# Mutating a minibinder against an oyster C-type lectin domain

The target is a C-type lectin domain-containing protein from oysters (Ostreidae).

Target sequence: MTNKFAFVVVVWVCMTIQVYSARCHVGWIRFQNKCYWFSHDSRPWGEAEGIVSVFHSKLAEPMTEAESNFLISHSQIQPSDYWIGISDMIEEGRWIYSSNQNVIQMNGWAPGEPNGHTGENCVQLRSGVHGKWIDIGCGQNYRIICEAKVKEIDGIIG

Starting binder sequence: NMPLEQFESKFAEAMWDKLAPDIKKEGGSGGEAARRRRNYAASFMYKNALQDYEEQQAEYERQQQQ

A model of the two together, with the target as the first chain:
């Protein structure tokens, strides 16, 4: 075969490219076992959740300090405010992840937060406090952080 | 650097991967509300992905001029 060497090189490059692109779709950013997408347009929290659910995804749910630091780092390159998947709409003062209704498992609150009243049931990463969480009214427009699990490919690619 | 046509092809592929299971389950004629939700969400994603693409192309072009 005249191209045995070329075939091996092509397969290796394709395997490398597939590993990076096959784990997250174009435009999504990988961190650990999740893919994240950061919007430029803003929506109310409920619309944001509706949009991401169409793609079988969810608003970002920071569960570890490492995940939180990654989200802060990307959200603050050009600082902006982003909705995340935490609310107390079901029970005031009980902050839960939207996807599974479990109580949040880390403390990402800005100093003095949460400080809202009954009408401030949604959580955003706030640029003015270096991407830490604040509670605010769910009807306001903020950008969206969407997350999905890295798609596990049936076996290792290649 | 990626031509616009290639970007749009990759975006459409990603959208189809996300939406096809629901569309096939609906038989291609699902409820108008479901179709509107998909179109709205896809348009939102496309607008945002296009903005990212345009910013990346502008950065690539600046680097080519240096």
């Amino acid at each position: 075969m005249t191209n045995k060497f070329a075939f091996v090189v092509v397969v290796w490059v394709c395997m490398t490219i597939q590993v990076y692109s096959a784990r997250c779709h174009v435009g999504w950013i990988r961190f650990q076992n999740k893919c994240y997408w950061f919007s430029h347009d803003s929506r109310p929290w409920g619309e944001a959740e509706g949009i991401v659910s169409v793609f079988h995804s969810k608003l970002a749910e920071p569960m570890t300090e490492a995940e939180s630091n990654f989200l802060i780092s990307h959200s603050q390159i050009q600082p902006s405010d982003y909705w995340i998947g935490i609310s107390d709409m079901i029970e005031e003062g009980r902050w839960i992840y939207s996807s599974n209704q479990n109580v949040i498992q880390m403390n990402g609150w800005a100093p003095g937060e949460p400080n809202g009243h009954t009408g401030e049931n949604c959580v955003q990463l706030r640029s003015g406090v270096h991407g830490k969480w604040i509670d605010i009214g769910c009807g306001q427009n903020y950008r969206i952080i969407c997350e999905a699990k890295v798609k596990e490919i049936d076996g290792i690619i290649g | 650097n990626m031509p616009l046509e290639q970007f749009e092809s990759k975006f459409a592929e990603a959208m189809w991967d996300k939406l096809a299971p629901d569309i096939k389950k609906e038989g291609g004629s699902g409820g108008e509300a479901a179709r509107r939700r998909r179109n709205y969400a896809a348009s939102f994603m496309y607008k945002n992905a296009l903005q990212d693409y345009e910013e990346q192309q502008a950065e690539y072009e600046r680097q080519q001029q240096q």

Every structure and outcome described here is a model's prediction, and none comes from an experiment.

## 1. R37→V and Y40→V

With R37→V and Y40→V, predicted affinity falls sharply below that of the starting design, which remains the reference. Both positions lie in the binder's second helix. R37 only grazes target V54, whereas Y40 hydrogen-bonds to target R43 and E47 and packs against I51. Valine is short and has no hydroxyl, so losing the tyrosine is the likelier cause, although neither mutation is tested alone. The variant has no reliable modelled pose.

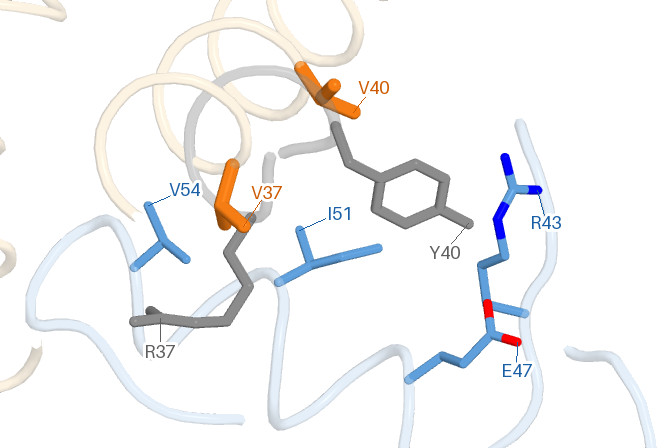
R37→V and Y40→V are laid onto the earlier pose near target R43, E47, I51 and V54, with old side chains gray, new ones orange and target residues blue. These views use one predicted model apiece and draw its polar contacts as dashes; a bond that most other predictions lack is treated as absent in the text.

## 2. R38→Q and A42→G

The R38→Q, A42→G form is predicted to perform worse than the reference and is set aside. In the second helix, R38 and A42 make only glancing contact with target V54 and F55, respectively, yet the variant cannot be placed with confidence. Glycine may weaken the helix, or the arginine may matter more than its contact suggests.

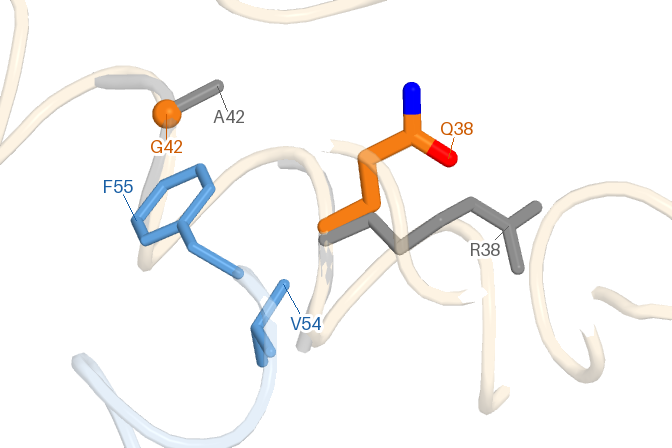
R38→Q and A42→G are overlaid on the earlier pose beside target V54 and F55.

## 3. A42→V

In the A42→V variant, predicted recognition of the target improves, and this design becomes the reference. Alanine scarcely reaches F55, on a target helix, but valine packs against it. The added methyl groups probably fill a gap beside the aromatic ring and bury more nonpolar surface.

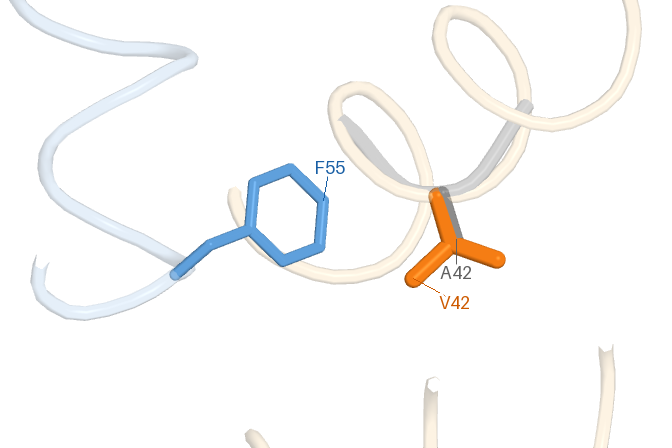
A42→V is shown beside target F55.

## 4. D52→E

The D52→E variant's computed affinity decreases, so aspartate stays. Either acid, late in the second helix, hydrogen-bonds to and packs against H40 in a target loop, so the local contacts do not explain the decline. Elsewhere, binder D17 gains contact with target H25, while binder Y40 stops packing against target E47. The longer side chain may nudge the helix out of its preferred position.

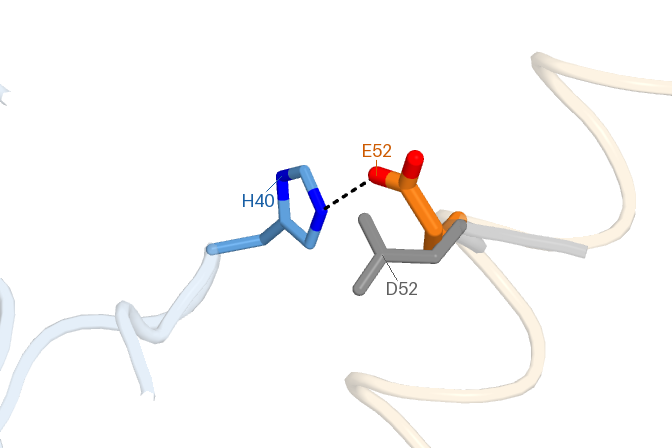
D52→E is shown with target H40.

## 5. L19→F, D52→Q and E55→R

The form carrying L19→F, D52→Q and E55→R performs far worse than the reference in the prediction and is dropped. L19, in the first helix, normally rests on target V54 and F55, where a rigid phenylalanine ring might crowd the interface. The other mutations remove negative charge near target H40, which binder D52 hydrogen-bonds to and E55 merely brushes. No dependable pose emerges, and the loss cannot be assigned to one mutation.

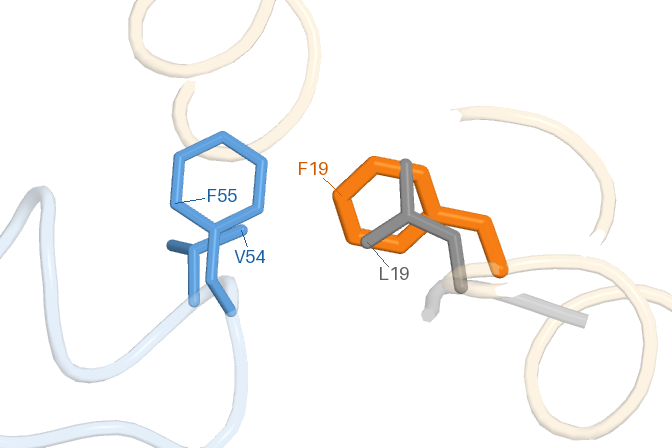
L19→F is shown against target V54 and F55.

## 6. N48→G

With N48→G, predicted recognition is about equal to that of the reference, which is retained. N48, in the second helix, packs against target W37, S39 and D41 and hydrogen-bonds to the backbone of H40 and D41. Glycine keeps only a faint touch on H40. Meanwhile, binder M45 reaches target W28, and binder Q51 forms a hydrogen bond to target H40, which may compensate. A residue with many contacts is not necessarily indispensable.

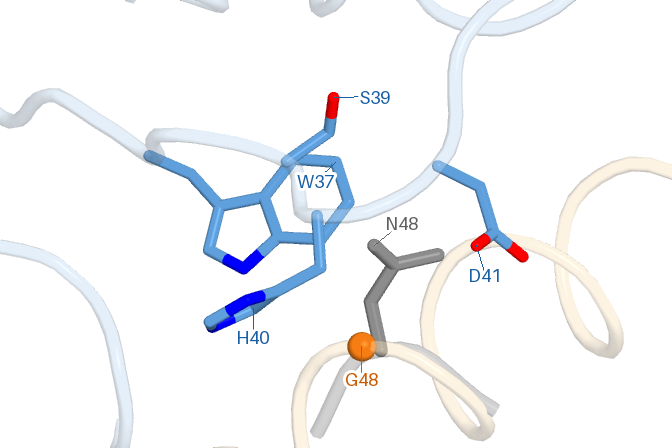
N48→G is shown with target W37, S39, H40 and D41.

## 7. D22→N, M45→K and E55→Q

Predicted affinity drops steeply with D22→N, M45→K and E55→Q, and the reference stands. Binder M45 lies against target W37 and F55, so lysine would bring a charge into an aromatic patch, a plausible source of the loss. However, the first helix's D22, which hydrogen-bonds to target H56, also loses its charge, as does the peripheral E55. Without a credible pose or single mutants, these effects remain entangled.

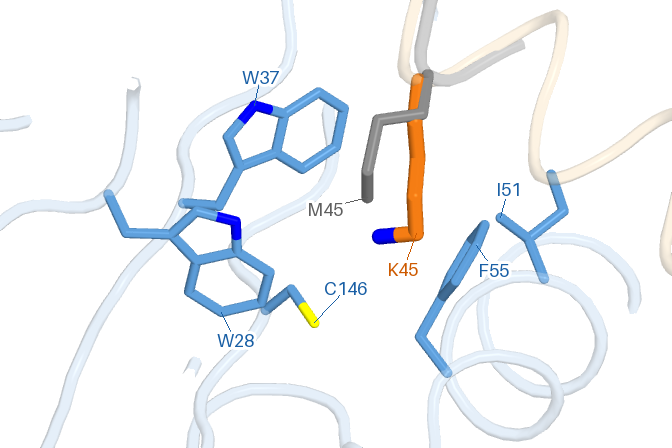
M45→K is placed on the earlier pose among target W28, W37, I51, F55 and C146.

## 8. K10→Q

The K10→Q form is expected to perform on a par with the reference and is not carried forward. In the first helix, lysine just grazes V26 in a target loop, whereas glutamine packs against it. This contact is probably too small and peripheral to matter much.

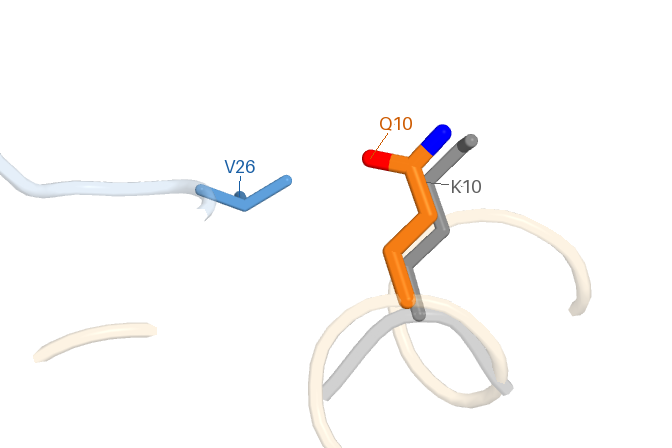
K10→Q is shown next to target V26.

## 9. F44→I and N48→L

In the F44→I, N48→L variant, predicted recognition is far poorer, leaving the reference unchanged. Binder F44 sits in the middle of the second helix, surrounded by target W37, S39, D41, R43, I51 and I144. Isoleucine is unlikely to fill that site as a flat ring does, and leucine cannot make N48's hydrogen bonds to the target backbone. The variant lacks a trustworthy pose. Since glycine is tolerated at 48, suspicion falls on F44→I, though leucine's bulk could also interfere.

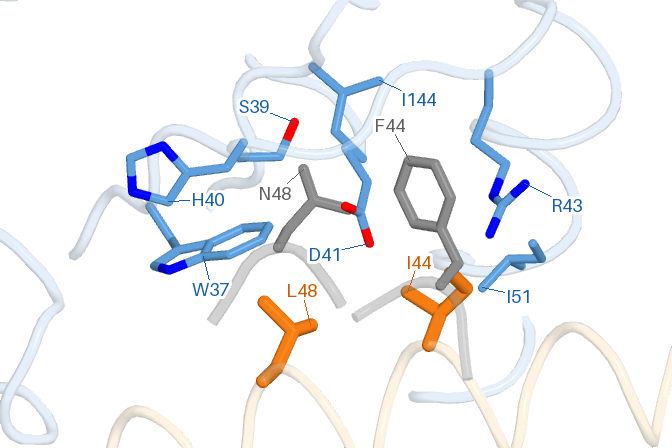
F44→I and N48→L are shown among target W37, S39, H40, D41, R43, I51 and I144.

## 10. N48→D

The N48→D variant's computed affinity is essentially maintained, and the reference keeps asparagine. The similarly shaped aspartate preserves the hydrogen bonds to the backbone of target H40 and D41 and adds one to W37. Binder M45 gains packing on target W28, but binder L19 and K47 lose theirs on target F55 and D41, respectively. The gains and losses appear to cancel.

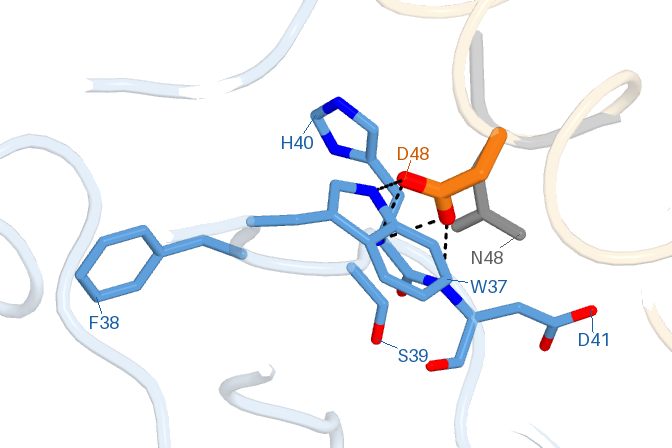
N48→D is shown beside target W37, F38, S39, H40 and D41.

## 11. R38→I

The R38→I form is predicted to perform worse than the reference, so arginine is kept. R38 packs against target V54 in the reference, but the shorter isoleucine hardly reaches it, and the binder shifts. Binder K18 and A20 form backbone hydrogen bonds to target H56 and V54, and binder D17 meets target H25. In exchange, binder D22 loses its hydrogen bond to H56, while binder L19 and Y40 lose packing on target V54 and E47. Arginine's reach seems more useful here than a branched hydrophobic group.

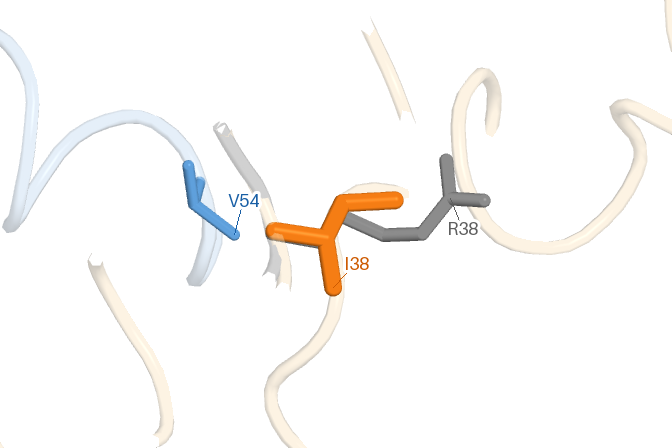
R38→I is shown near target V54.

## 12. R38→L and N48→K

With R38→L and N48→K, predicted recognition is much poorer than in the reference, and neither mutation is kept. Leucine again shortens the side chain facing target V54. Lysine is long and positive, and may not fit where N48 accepts or donates hydrogen bonds at the backbone of target H40 and D41. The binding pose is too uncertain to show which matters more.

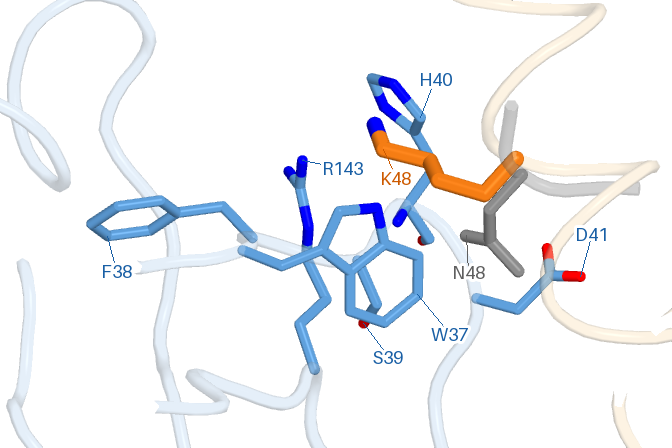
N48→K is superimposed on the earlier pose near target W37, F38, S39, H40, D41 and R143.

## 13. K18→M and Q56→E

Predicted affinity increases with K18→M and Q56→E, and this design becomes the reference. In the first helix, K18 packs against target H25, W28, F55 and the terminal G158, also hydrogen-bonding to the G158 backbone. Methionine keeps only H25 and F55, while neighboring binder D17 gains contact with H25. An uncharged chain may suit these rings better. Binder position 56 makes no stable contact before or after, but its new charge could contribute, so the credit belongs to the pair.

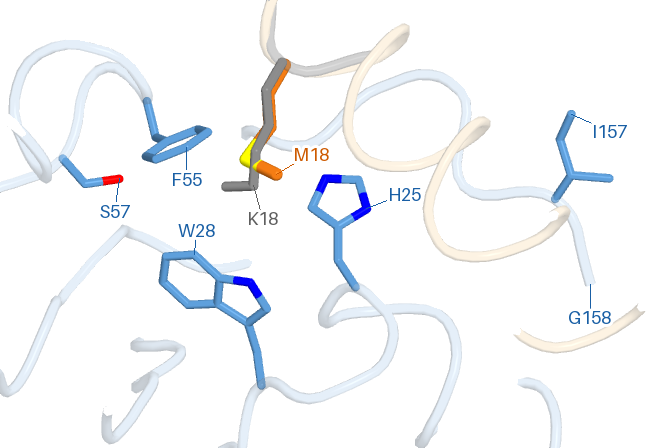
K18→M is shown with target H25, W28, F55, S57, I157 and G158.

## 14. M18→Q, D22→N and M45→N

The form combining M18→Q, D22→N and M45→N is expected to perform far worse than the reference and is discarded. Polar amides replace the methionines that cover target H25, F55 and W37, and the hydrogen-bond partner of target H56 loses its charge. No convincing pose is found. Lost hydrophobic packing is a reasonable explanation, but this design shares D22→N with design 7, so that mutation could contribute to both declines.

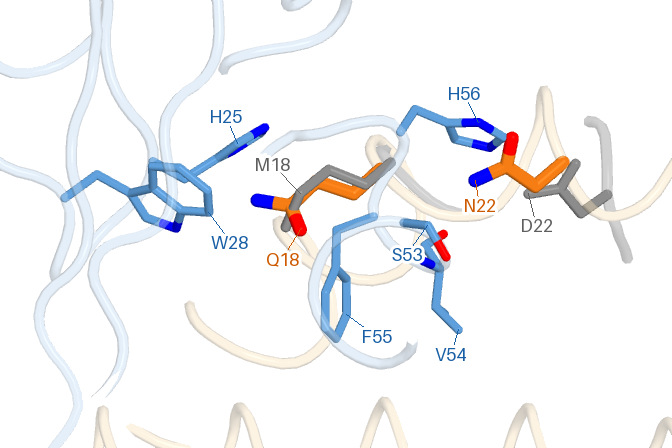
M18→Q and D22→N are laid over the earlier pose near target H25, W28, S53, V54, F55 and H56.

## 15. E55→D

In the E55→D variant, predicted recognition roughly equals that of the reference, so glutamate remains. This position, late in the second helix, goes from brushing target H40 to making no lasting contact. Binder D17 also loses a hydrogen bond to target H25. Neither interaction appears to contribute much.

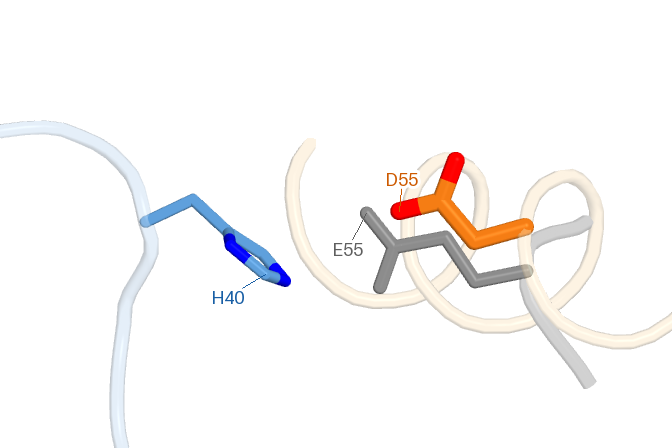
E55→D is shown near target H40.

## 16. V42→I

The V42→I variant's computed affinity holds about steady, and valine is retained. Although larger, isoleucine only skims target F55, against which valine packs. A branched nonpolar residue seems to suit this position, with no benefit from the extra carbon.

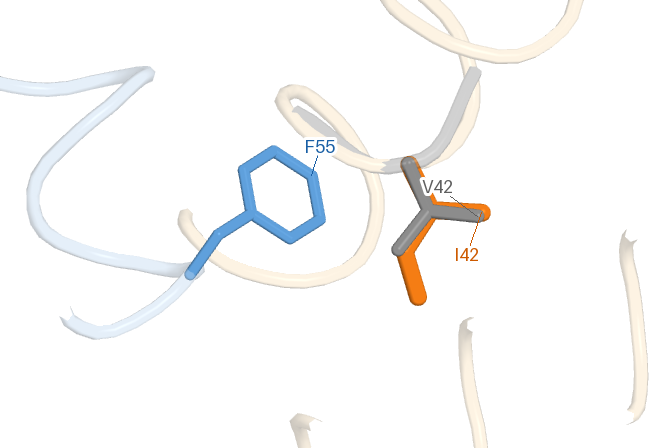
V42→I is shown beside target F55.

## 17. N1→P, A14→M and A49→L

The N1→P, A14→M, A49→L form is predicted to perform better than the reference and replaces it. In the first helix, M14 keeps alanine's contact with target H25 and extends to W28. In the second, L49 reaches target G27 and W37, where alanine makes no stable contact. Binder position 1 stays clear of the target.

Elsewhere, binder F7 meets target V26, binder M18 moves from target H25 to W28, and binder N48 stops packing on target H40. A broader hydrophobic interface probably explains the gain, although no mutation is tested alone.

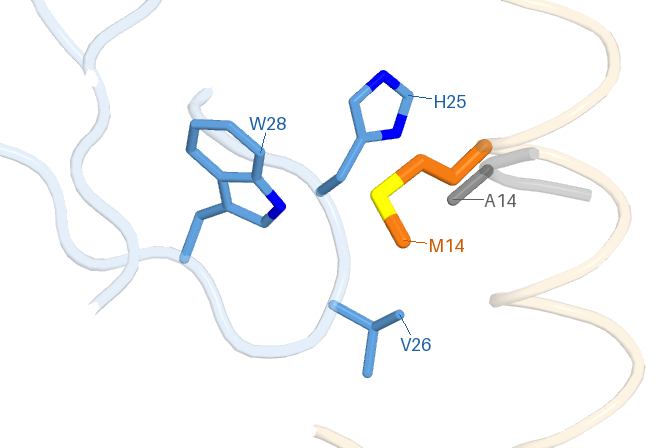
A14→M is shown with target H25, V26 and W28.

## The best design

Design 17 is the best overall, with a confidently modelled interface and a predicted affinity far above that of the start. It carries N1→P, A14→M, K18→M, A42→V, A49→L and Q56→E.

Final binder sequence: PMPLEQFESKFAEMMWDMLAPDIKKEGGSGGEAARRRRNYAVSFMYKNLLQDYEEEQAEYERQQQQ

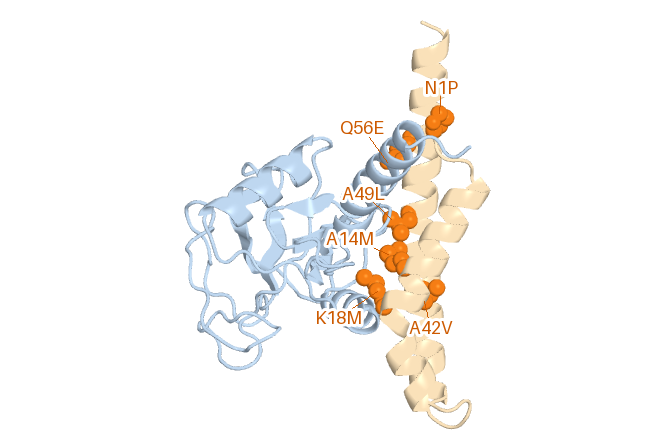
The final complex is shown with the target pale blue, the binder pale orange and the mutated side chains as orange spheres.

## What this target wants from a binder

The predictions favor nonpolar coverage of target W28, W37, V54 and F55. The binder supplies it with methionines at 14, 15, 18 and 45, leucines at 19 and 49, and small residues at 41 and 42. Valine at 42 is the only gain traced to a single mutation. Binder F44 appears to be an aromatic anchor between target W37, I51 and I144.

Around this core, the favored design keeps polar partners: binder Y40 for target R43 and E47, D22 for target H56, K47 for target D41, and D52 for target H40. Binder position 48 accepts asparagine, aspartate or glycine, and positions 10 and 55 tolerate the modest changes tried.

The predictions argue directly against R38→I and D52→E. Less certainly, because these mutations come only in combinations, they discourage removing the rings at binder positions 40 and 44, placing polar residues at 45, neutralizing D22, or putting larger side chains at 19 and 48.